Substitutions in a nanobody directed against a Peribacillus HEAT repeat domain-containing protein

The target was a HEAT repeat domain-containing protein from Peribacillus, possibly a single domain of it.

Target sequence: MSAYIDGYELSVERAKELCKSNDSEEILDGISIWECSYKDLTELASTLLMFLETNSEIYIQESASQCLVKLITNEFVTDEIIIKKALHILGSVEDSEINSDIKYSHKLLLDFINRK

Starting nanobody (numbered sequentially along the chain): QVQLVESGGGSVQAGGSLRLSCVASGDTSNIESVGWFRQAPGKEREGVAALVWSDDTTYYADSVKGRFTVSLDNAKNTVYLQMNSLKPEDTALYYCAALVLLSETGSRREFQWYWGQGTQVTVSA

Structure prediction before any mutation:
Amino acid sequence: MSAYIDGYELSVERAKELCKSNDSEEILDGISIWECSYKDLTELASTLLMFLETNSEIYIQESASQCLVKLITNEFVTDEIIIKKALHILGSVEDSEINSDIKYSHKLLLDFINRK
Amino acid sequence: QVQLVESGGGSVQAGGSLRLSCVASGDTSNIESVGWFRQAPGKEREGVAALVWSDDTTYYADSVKGRFTVSLDNAKNTVYLQMNSLKPEDTALYYCAALVLLSETGSRREFQWYWGQGTQVTVSA
Repeated sequence: MSAYIDGYELSVERAKELCKSNDSEEILDGISIWECSYKDLTELASTLLMFLETNSEIYIQESASQCLVKLITNEFVTDEIIIKKALHILGSVEDSEINSDIKYSHKLLLDFINRK
Repeated sequence: QVQLVESGGGSVQAGGSLRLSCVASGDTSNIESVGWFRQAPGKEREGVAALVWSDDTTYYADSVKGRFTVSLDNAKNTVYLQMNSLKPEDTALYYCAALVLLSETGSRREFQWYWGQGTQVTVSA
């Protein structure tokens, strides 16, 4: 039954180490494992914002935007400062074919915000 | 798909030892890590120990450090939890769980937990 578990303390420590890596594949794994841990998710959201601002790899930008929006829209992260930063950063991304996954994440966040 | 079967649970007096086994079967090629977890009646499930499949890096909860050891026998796809110096507070249903990479495409990573059904450990004063 439970696909979501409290093994998280041990998994989140590994995820944080992966997110500090110089290897993009390790960062992508780290984001996913951290999300699955269900722990320290506000810190995850801050880390994802940092990636969006500082990491130019398209796959990291896509993963970070998708995960960040999932955290907000599922209400795991409700910090209004984080939400406002996410709206700003995602909204400033150029609308292009290369950025289509990022713009879709932006649309999902806008839809969530506007339903209130 | 990964299936996990625990064994080795039982009753023991305080100060005693038990060794739990977790046999992984099915498609084990993408296991990232295996963890041991426990849940006592009326309490939340908690992580006890974990092992990274590829390099045997281990993690332990503070409450079991120095008493419990997790290890892997690659040939048998079996993860062990050696539990020494057992205390009544260690009484719980013990589960193993595997974190498995299901897919990896571009930016996407999909991990899923697979759980065993648990084995009971009871430690008498």

All structures and binding effects described here were computed rather than measured.

The predicted outcome of the first design, p.Ser107Gln, was a loss of affinity. In the starting nanobody, Ser107 of CDR3 lay against target Tyr59 and hydrogen-bonded to target Glu62. Glutamine is also polar but reaches farther, and may not have fitted this spot. The variant could not be placed reliably on the target, so its contacts were unknown.

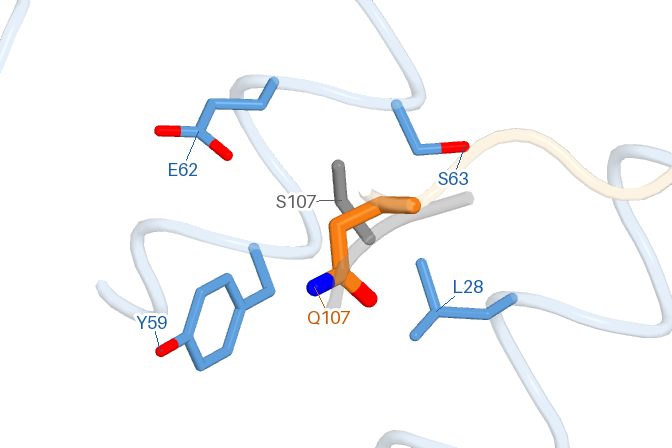
Position 107 in p.Ser107Gln near target Tyr59 and Glu62, with the old side chain gray, the new one orange and target residues blue. Each close-up shows one of several predicted models, with close polar atoms joined by dashes; the discussion ignores those that don't recur across predictions.

Following p.Arg109Asn/p.Phe111Ile, the nanobody was predicted to bind more weakly. In the parent CDR3, Arg109 formed salt bridges with target Glu25 and Asp29, while Phe111 rested on target Asp29, Ser32 and Ile33. The substitutions removed a positive charge and an aromatic ring, either of which could have mattered, and no dependable model of the complex emerged.

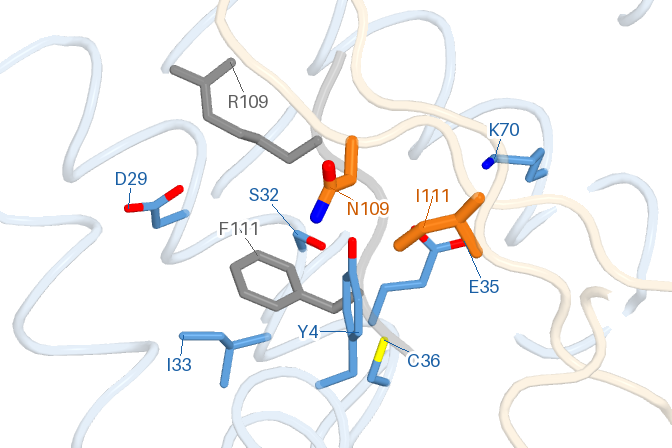
The p.Arg109Asn/p.Phe111Ile substitutions near target Asp29, Ser32 and Ile33.

For the p.Tyr59Phe/p.Arg109Lys variant, the computed affinity declined. The nanobody's own Tyr59, in CDR2, had contacted target Leu10 and Arg14. Phenylalanine kept its ring but not its hydroxyl, and lysine kept the charge at 109 but not the guanidinium group, which can bridge neighboring carboxylates. The binding mode was uncertain, neither change could be singled out, and the starting sequence remained the parent.

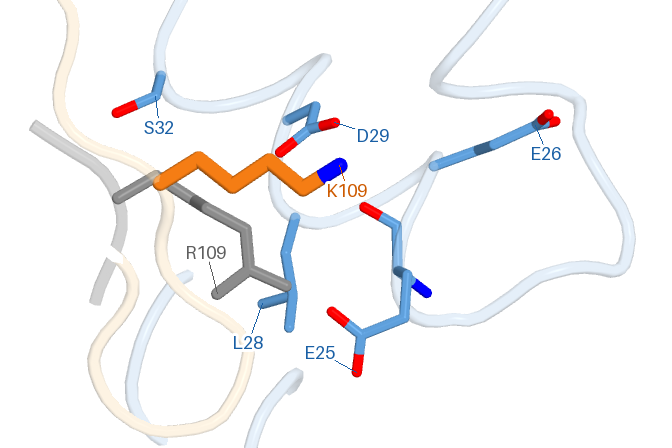
The p.Arg109Lys substitution, overlaid on the parent's pose, near target Glu25, Leu28, Asp29 and Ser32.

When p.Glu104Lys/p.Gly106Arg was compared with the parent, the advantage in predicted binding went to the variant. Glu104 of CDR3 had sat near the like charge of target Glu25, and lysine turned this into a salt bridge. Gly106 had only grazed target Leu28 and Tyr59, whereas arginine packed against that tyrosine. Elsewhere, nanobody Phe37 and Trp113 gained contact with target Tyr8, and Trp113 with target Ser11. Added positive charge plausibly suited this acidic surface, although the individual contributions were not separated. Both substitutions were carried forward.

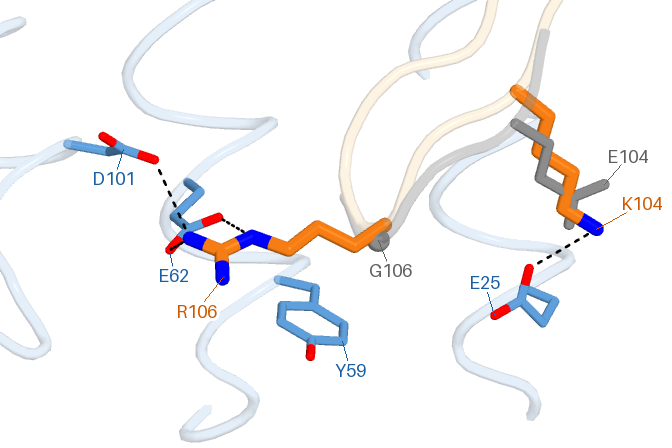
The p.Glu104Lys/p.Gly106Arg substitutions near target Glu25, Tyr59 and Glu62.

The p.Ser107Glu design was assessed as probably a worse binder than this new parent. Glutamate preserved the packing on target Tyr59 and a backbone hydrogen bond to target Ser63, but lost the hydrogen bond to target Glu62. It also brought a negative charge close to target Glu62 and Asp101, so repulsion may have compounded the cost of a longer side chain.

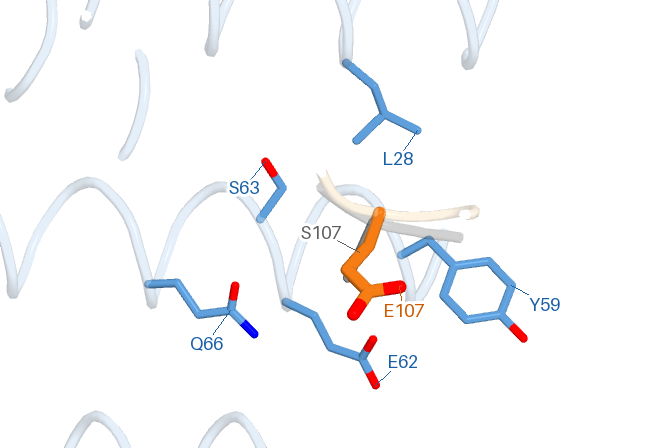
The p.Ser107Glu substitution near target Tyr59, Glu62 and Ser63.

Introduced into the parent, p.Arg106Ile/p.Ser107Trp compromised the predicted affinity. Isoleucine still touched target Tyr59, though without arginine's charge. Tryptophan retained a hydrogen bond to target Glu62 and spread over target Tyr59, Glu62, Ser63 and Gln66, but serine's backbone bond to Ser63 was gone. The broader contact evidently did not compensate for the lost charge, the added bulk, or both.

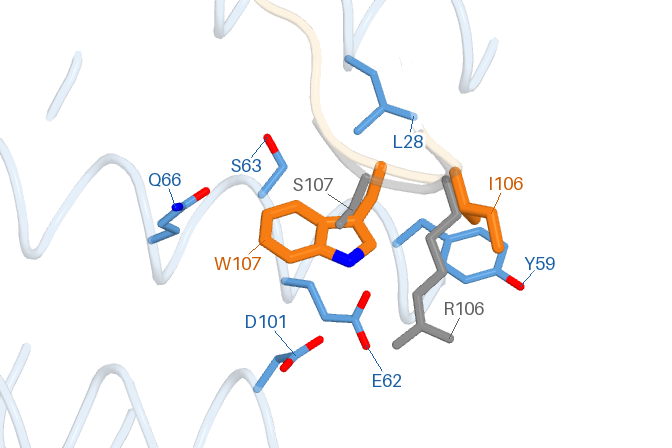
The p.Arg106Ile/p.Ser107Trp substitutions near target Tyr59, Glu62, Ser63 and Gln66.

For p.Lys104Tyr, the calculations indicated a loss of affinity. Tyrosine still reached target Glu25, but offered a neutral hydrogen bond in place of lysine's salt bridge. This suggested that the positive charge at 104 was useful in itself, beyond relieving the original repulsion.

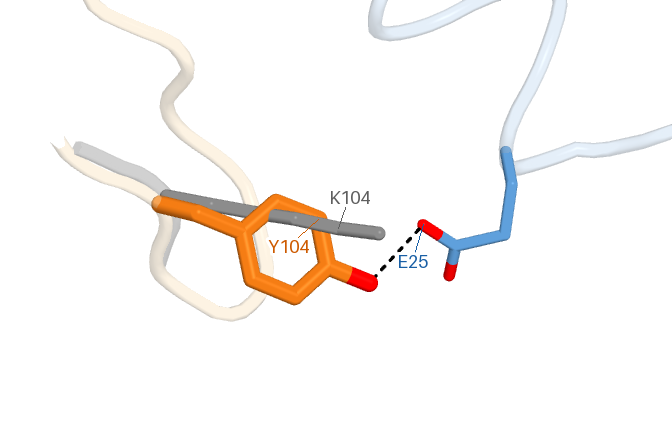
The p.Lys104Tyr substitution beside target Glu25.

After p.Phe111Lys/p.Trp113Asp, the nanobody was expected to bind far more weakly. Phe111 had covered target Asp29, Ser32 and Ile33, and Trp113, also in CDR3, had lain on target Tyr8 and Ser11. No credible bound arrangement was obtained. Exchanging both rings for charged groups probably removed nonpolar packing and made this face costlier to bury, but the share of each was unresolved.

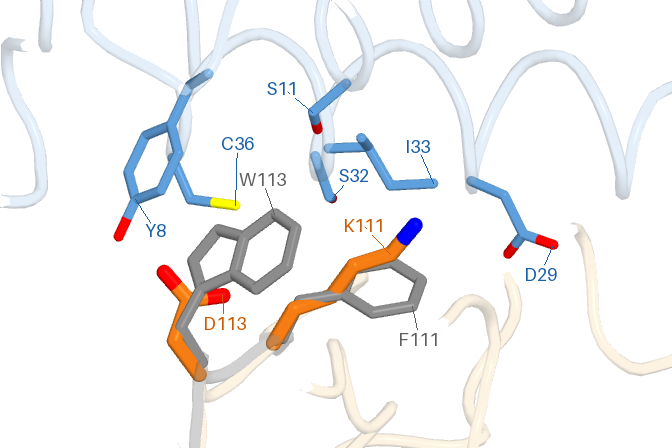
The p.Phe111Lys/p.Trp113Asp substitutions, overlaid on the parent's pose, near target Tyr8, Ser11, Ser32 and Ile33.

For the p.Trp113Gln variant, the modelled affinity held roughly steady. Glutamine gave up the packing on target Tyr8 and Ser11 and instead hydrogen-bonded to the backbone of target Cys36. Contacts of nanobody Tyr59 with target Glu17 and nanobody Trp115 with target Tyr8 also disappeared. The new bond may have offset these losses, and a ring at 113 appeared dispensable. The parent was retained.

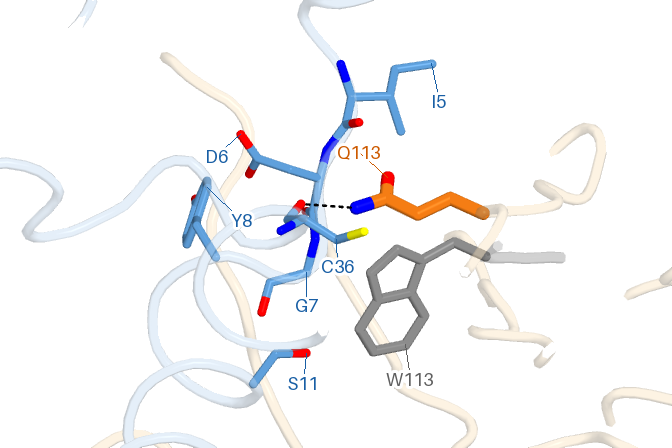
The p.Trp113Gln substitution near target Tyr8, Ser11 and Cys36.

Between p.Arg108Tyr and the parent, predicted binding favored the variant. Arg108 of CDR3 had packed on and hydrogen-bonded to target Gln66, but lay near the positive charge of target Lys70. Tyrosine removed that repulsion, settled against target Glu62, Ser63 and Gln66, and hydrogen-bonded to target Asp101. These gains apparently outweighed the loss of packing between nanobody Arg109 and target Asp29. Positive charge was thus not helpful throughout the loop, and this design became the parent.

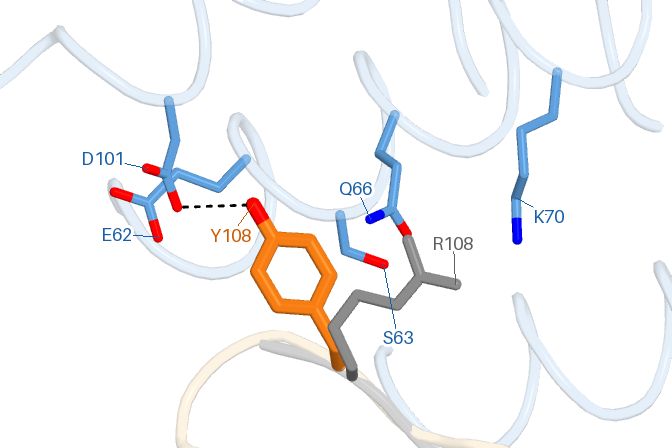
The p.Arg108Tyr substitution near target Glu62, Ser63, Gln66, Lys70 and Asp101.

The p.Ser107Asn design was predicted to be a much worse binder. Asparagine kept the contact with target Tyr59 and the hydrogen bond to target Glu62, and added packing on that glutamate. However, the adjacent nanobody Tyr108 no longer lay against target Glu62, Ser63 and Gln66. The larger side chain seemed to have kept its own interactions at its neighbor's expense.

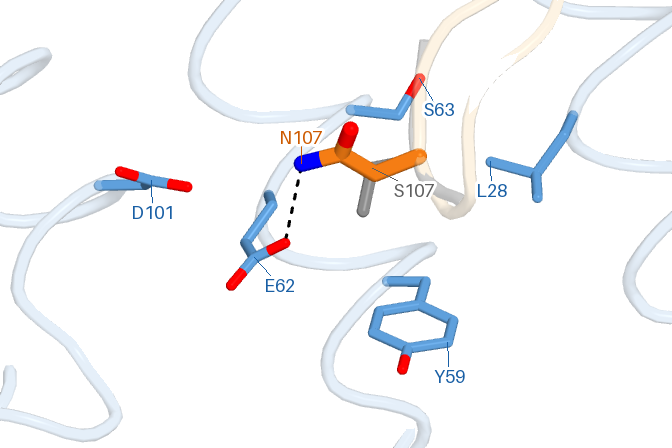
The p.Ser107Asn substitution near target Tyr59, Glu62 and Ser63.

Introducing p.Glu32Val/p.Val52Asp lowered the computed affinity. Glu32 of CDR1 had formed a salt bridge with target Arg14 and touched target Ile33, whereas valine made no lasting contact. In CDR2, aspartate replaced the packing of Val52 on that arginine with a new salt bridge. Nanobody Phe111 gained contact with target Asp29, while nanobody Tyr59 lost target Leu10. Relocating the salt bridge was therefore not an even trade, although neither substitution was tested alone.

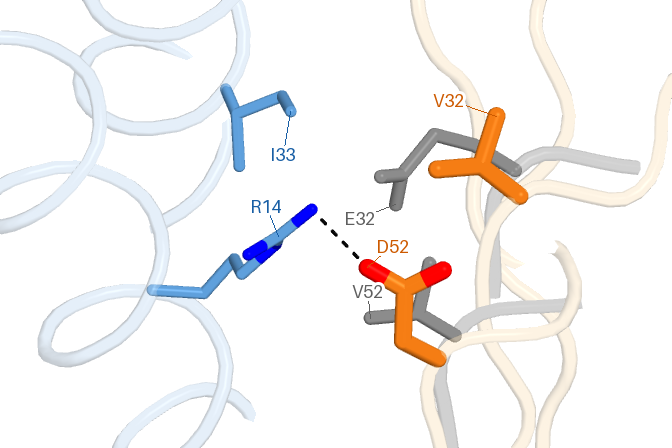
The p.Glu32Val/p.Val52Asp substitutions near target Arg14 and Ile33.

The outcome modelled for p.Val52Thr was reduced affinity. Threonine, similar in shape to valine, maintained the packing on target Arg14 and added a hydrogen bond to it, so the contacts did not explain the decline. One possibility, consistent with the aspartate variant, was that burying a polar group here cost more than its new bond returned.

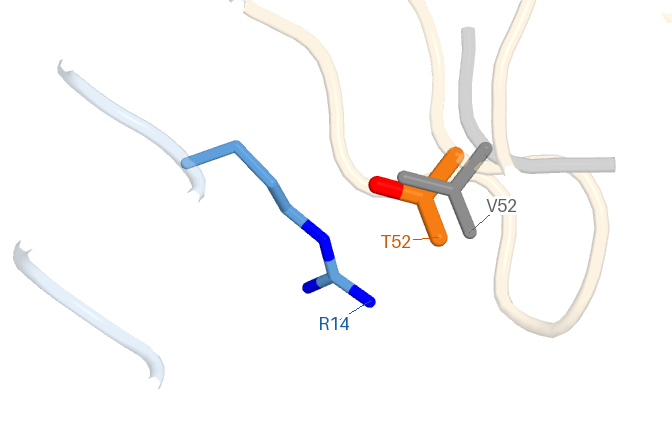
The p.Val52Thr substitution beside target Arg14.

With p.Ser107Thr, predicted binding was much weaker. Threonine touched target Tyr59 and Glu62 but, despite its hydroxyl, lacked serine's hydrogen bond to Glu62. As with asparagine, nanobody Tyr108 lost its packing on target Glu62, Ser63 and Gln66. Every replacement tried at 107 was larger than serine, suggesting that the loop could not accommodate even an extra methyl group there.

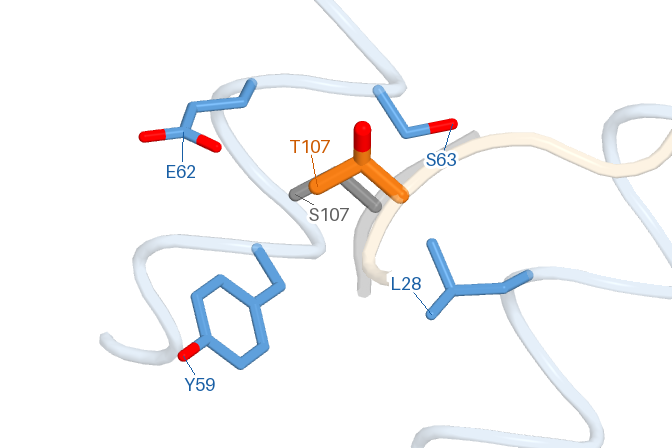
The p.Ser107Thr substitution near target Tyr59, Glu62 and Ser63.

For the p.Ala50Pro/p.Lys104Tyr variant, the expected affinity fell sharply. Ala50 of CDR2 had contacted target Leu10, and Lys104 had paired with target Glu25; the variant's position on the target was unresolved. Tyrosine at 104 had been less damaging alone, albeit in an earlier parent. Proline, which restricts the backbone and lacks an amide hydrogen, may therefore have added to the loss.

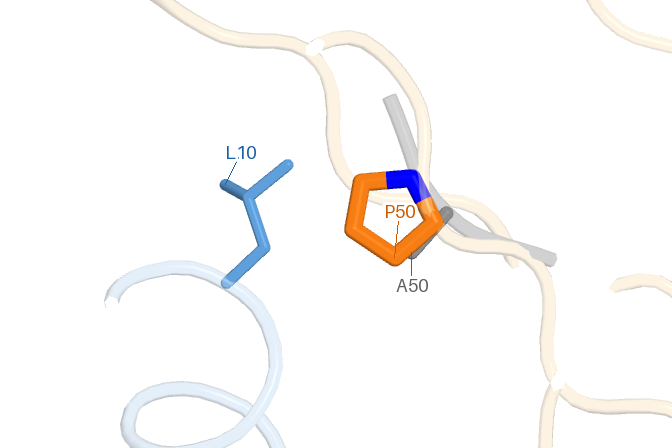
The p.Ala50Pro substitution, overlaid on the parent's pose, beside target Leu10.

Set against p.Glu32Gln/p.Arg106Ile, the parent held a large advantage in predicted binding. Glutamine removed the charge that had paired Glu32 with target Arg14. Isoleucine could not reproduce the side-chain hydrogen bonding of Arg106, which in this parent both bonded to and packed on target Tyr59. The complex could not be modelled with confidence, and either loss or both may have been responsible.

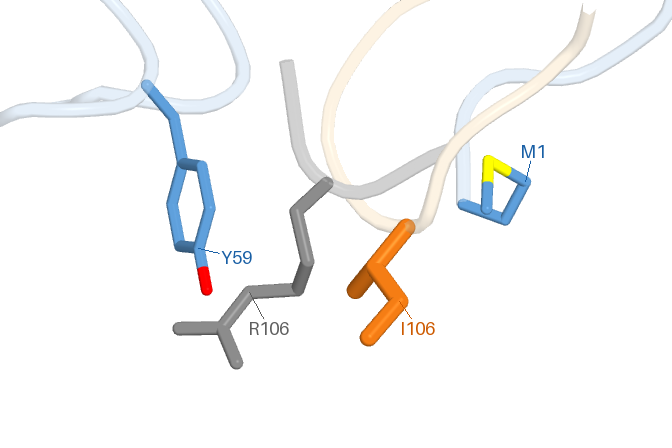
The p.Arg106Ile substitution near target Met1 and Tyr59.

The p.Tyr108Trp design was judged likely to be a worse binder. Tryptophan covered target Glu62, Ser63 and Gln66 as tyrosine had, and nanobody Arg109 regained its packing on target Asp29, but the hydrogen bond to target Asp101 was absent. Since arginine had also lacked that bond, the tyrosine hydroxyl plausibly accounted for part of the preference at 108.

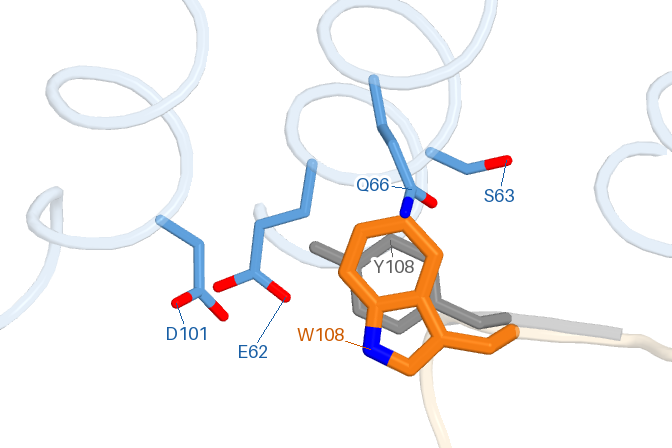
The p.Tyr108Trp substitution near target Glu62, Ser63, Gln66 and Asp101.

The best design overall was p.Glu104Lys/p.Gly106Arg/p.Arg108Tyr. It was predicted to bind far better than the starting nanobody, with moderate confidence in its modelled interface.

Final sequence: QVQLVESGGGSVQAGGSLRLSCVASGDTSNIESVGWFRQAPGKEREGVAALVWSDDTTYYADSVKGRFTVSLDNAKNTVYLQMNSLKPEDTALYYCAALVLLSKTRSYREFQWYWGQGTQVTVSA

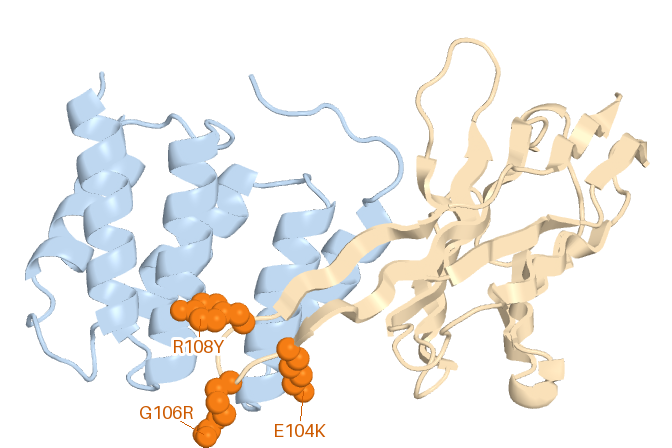
The final complex, with the target pale blue, the nanobody pale orange and the side chains that differ from the start shown as orange spheres.

Taken together, the predictions favored a CDR3 matched to the target's local charge, with Lys104 and Arg109 facing target Glu25 and, for Arg109, Asp29. They also favored a small serine at 107 bonding to target Glu62, beside a tyrosine at 108 lying on target Glu62, Ser63 and Gln66 and reaching Asp101. Around target Arg14, the preferred arrangement was an acidic residue at 32 and a nonpolar valine at 52. Arg106 on target Tyr59, Phe111 on target Ser32 and Ile33, and nanobody Ala50 and Tyr59 on target Leu10 also carried the interface, although the evidence for these, as for Glu32 and Arg109, came only from paired substitutions. Position 113 accepted tryptophan or glutamine. The predictions argued against like charges near target Glu25, Glu62 or Lys70, anything larger than serine at 107, polar groups at 52, and replacing both aromatic residues at 111 and 113 with charged ones.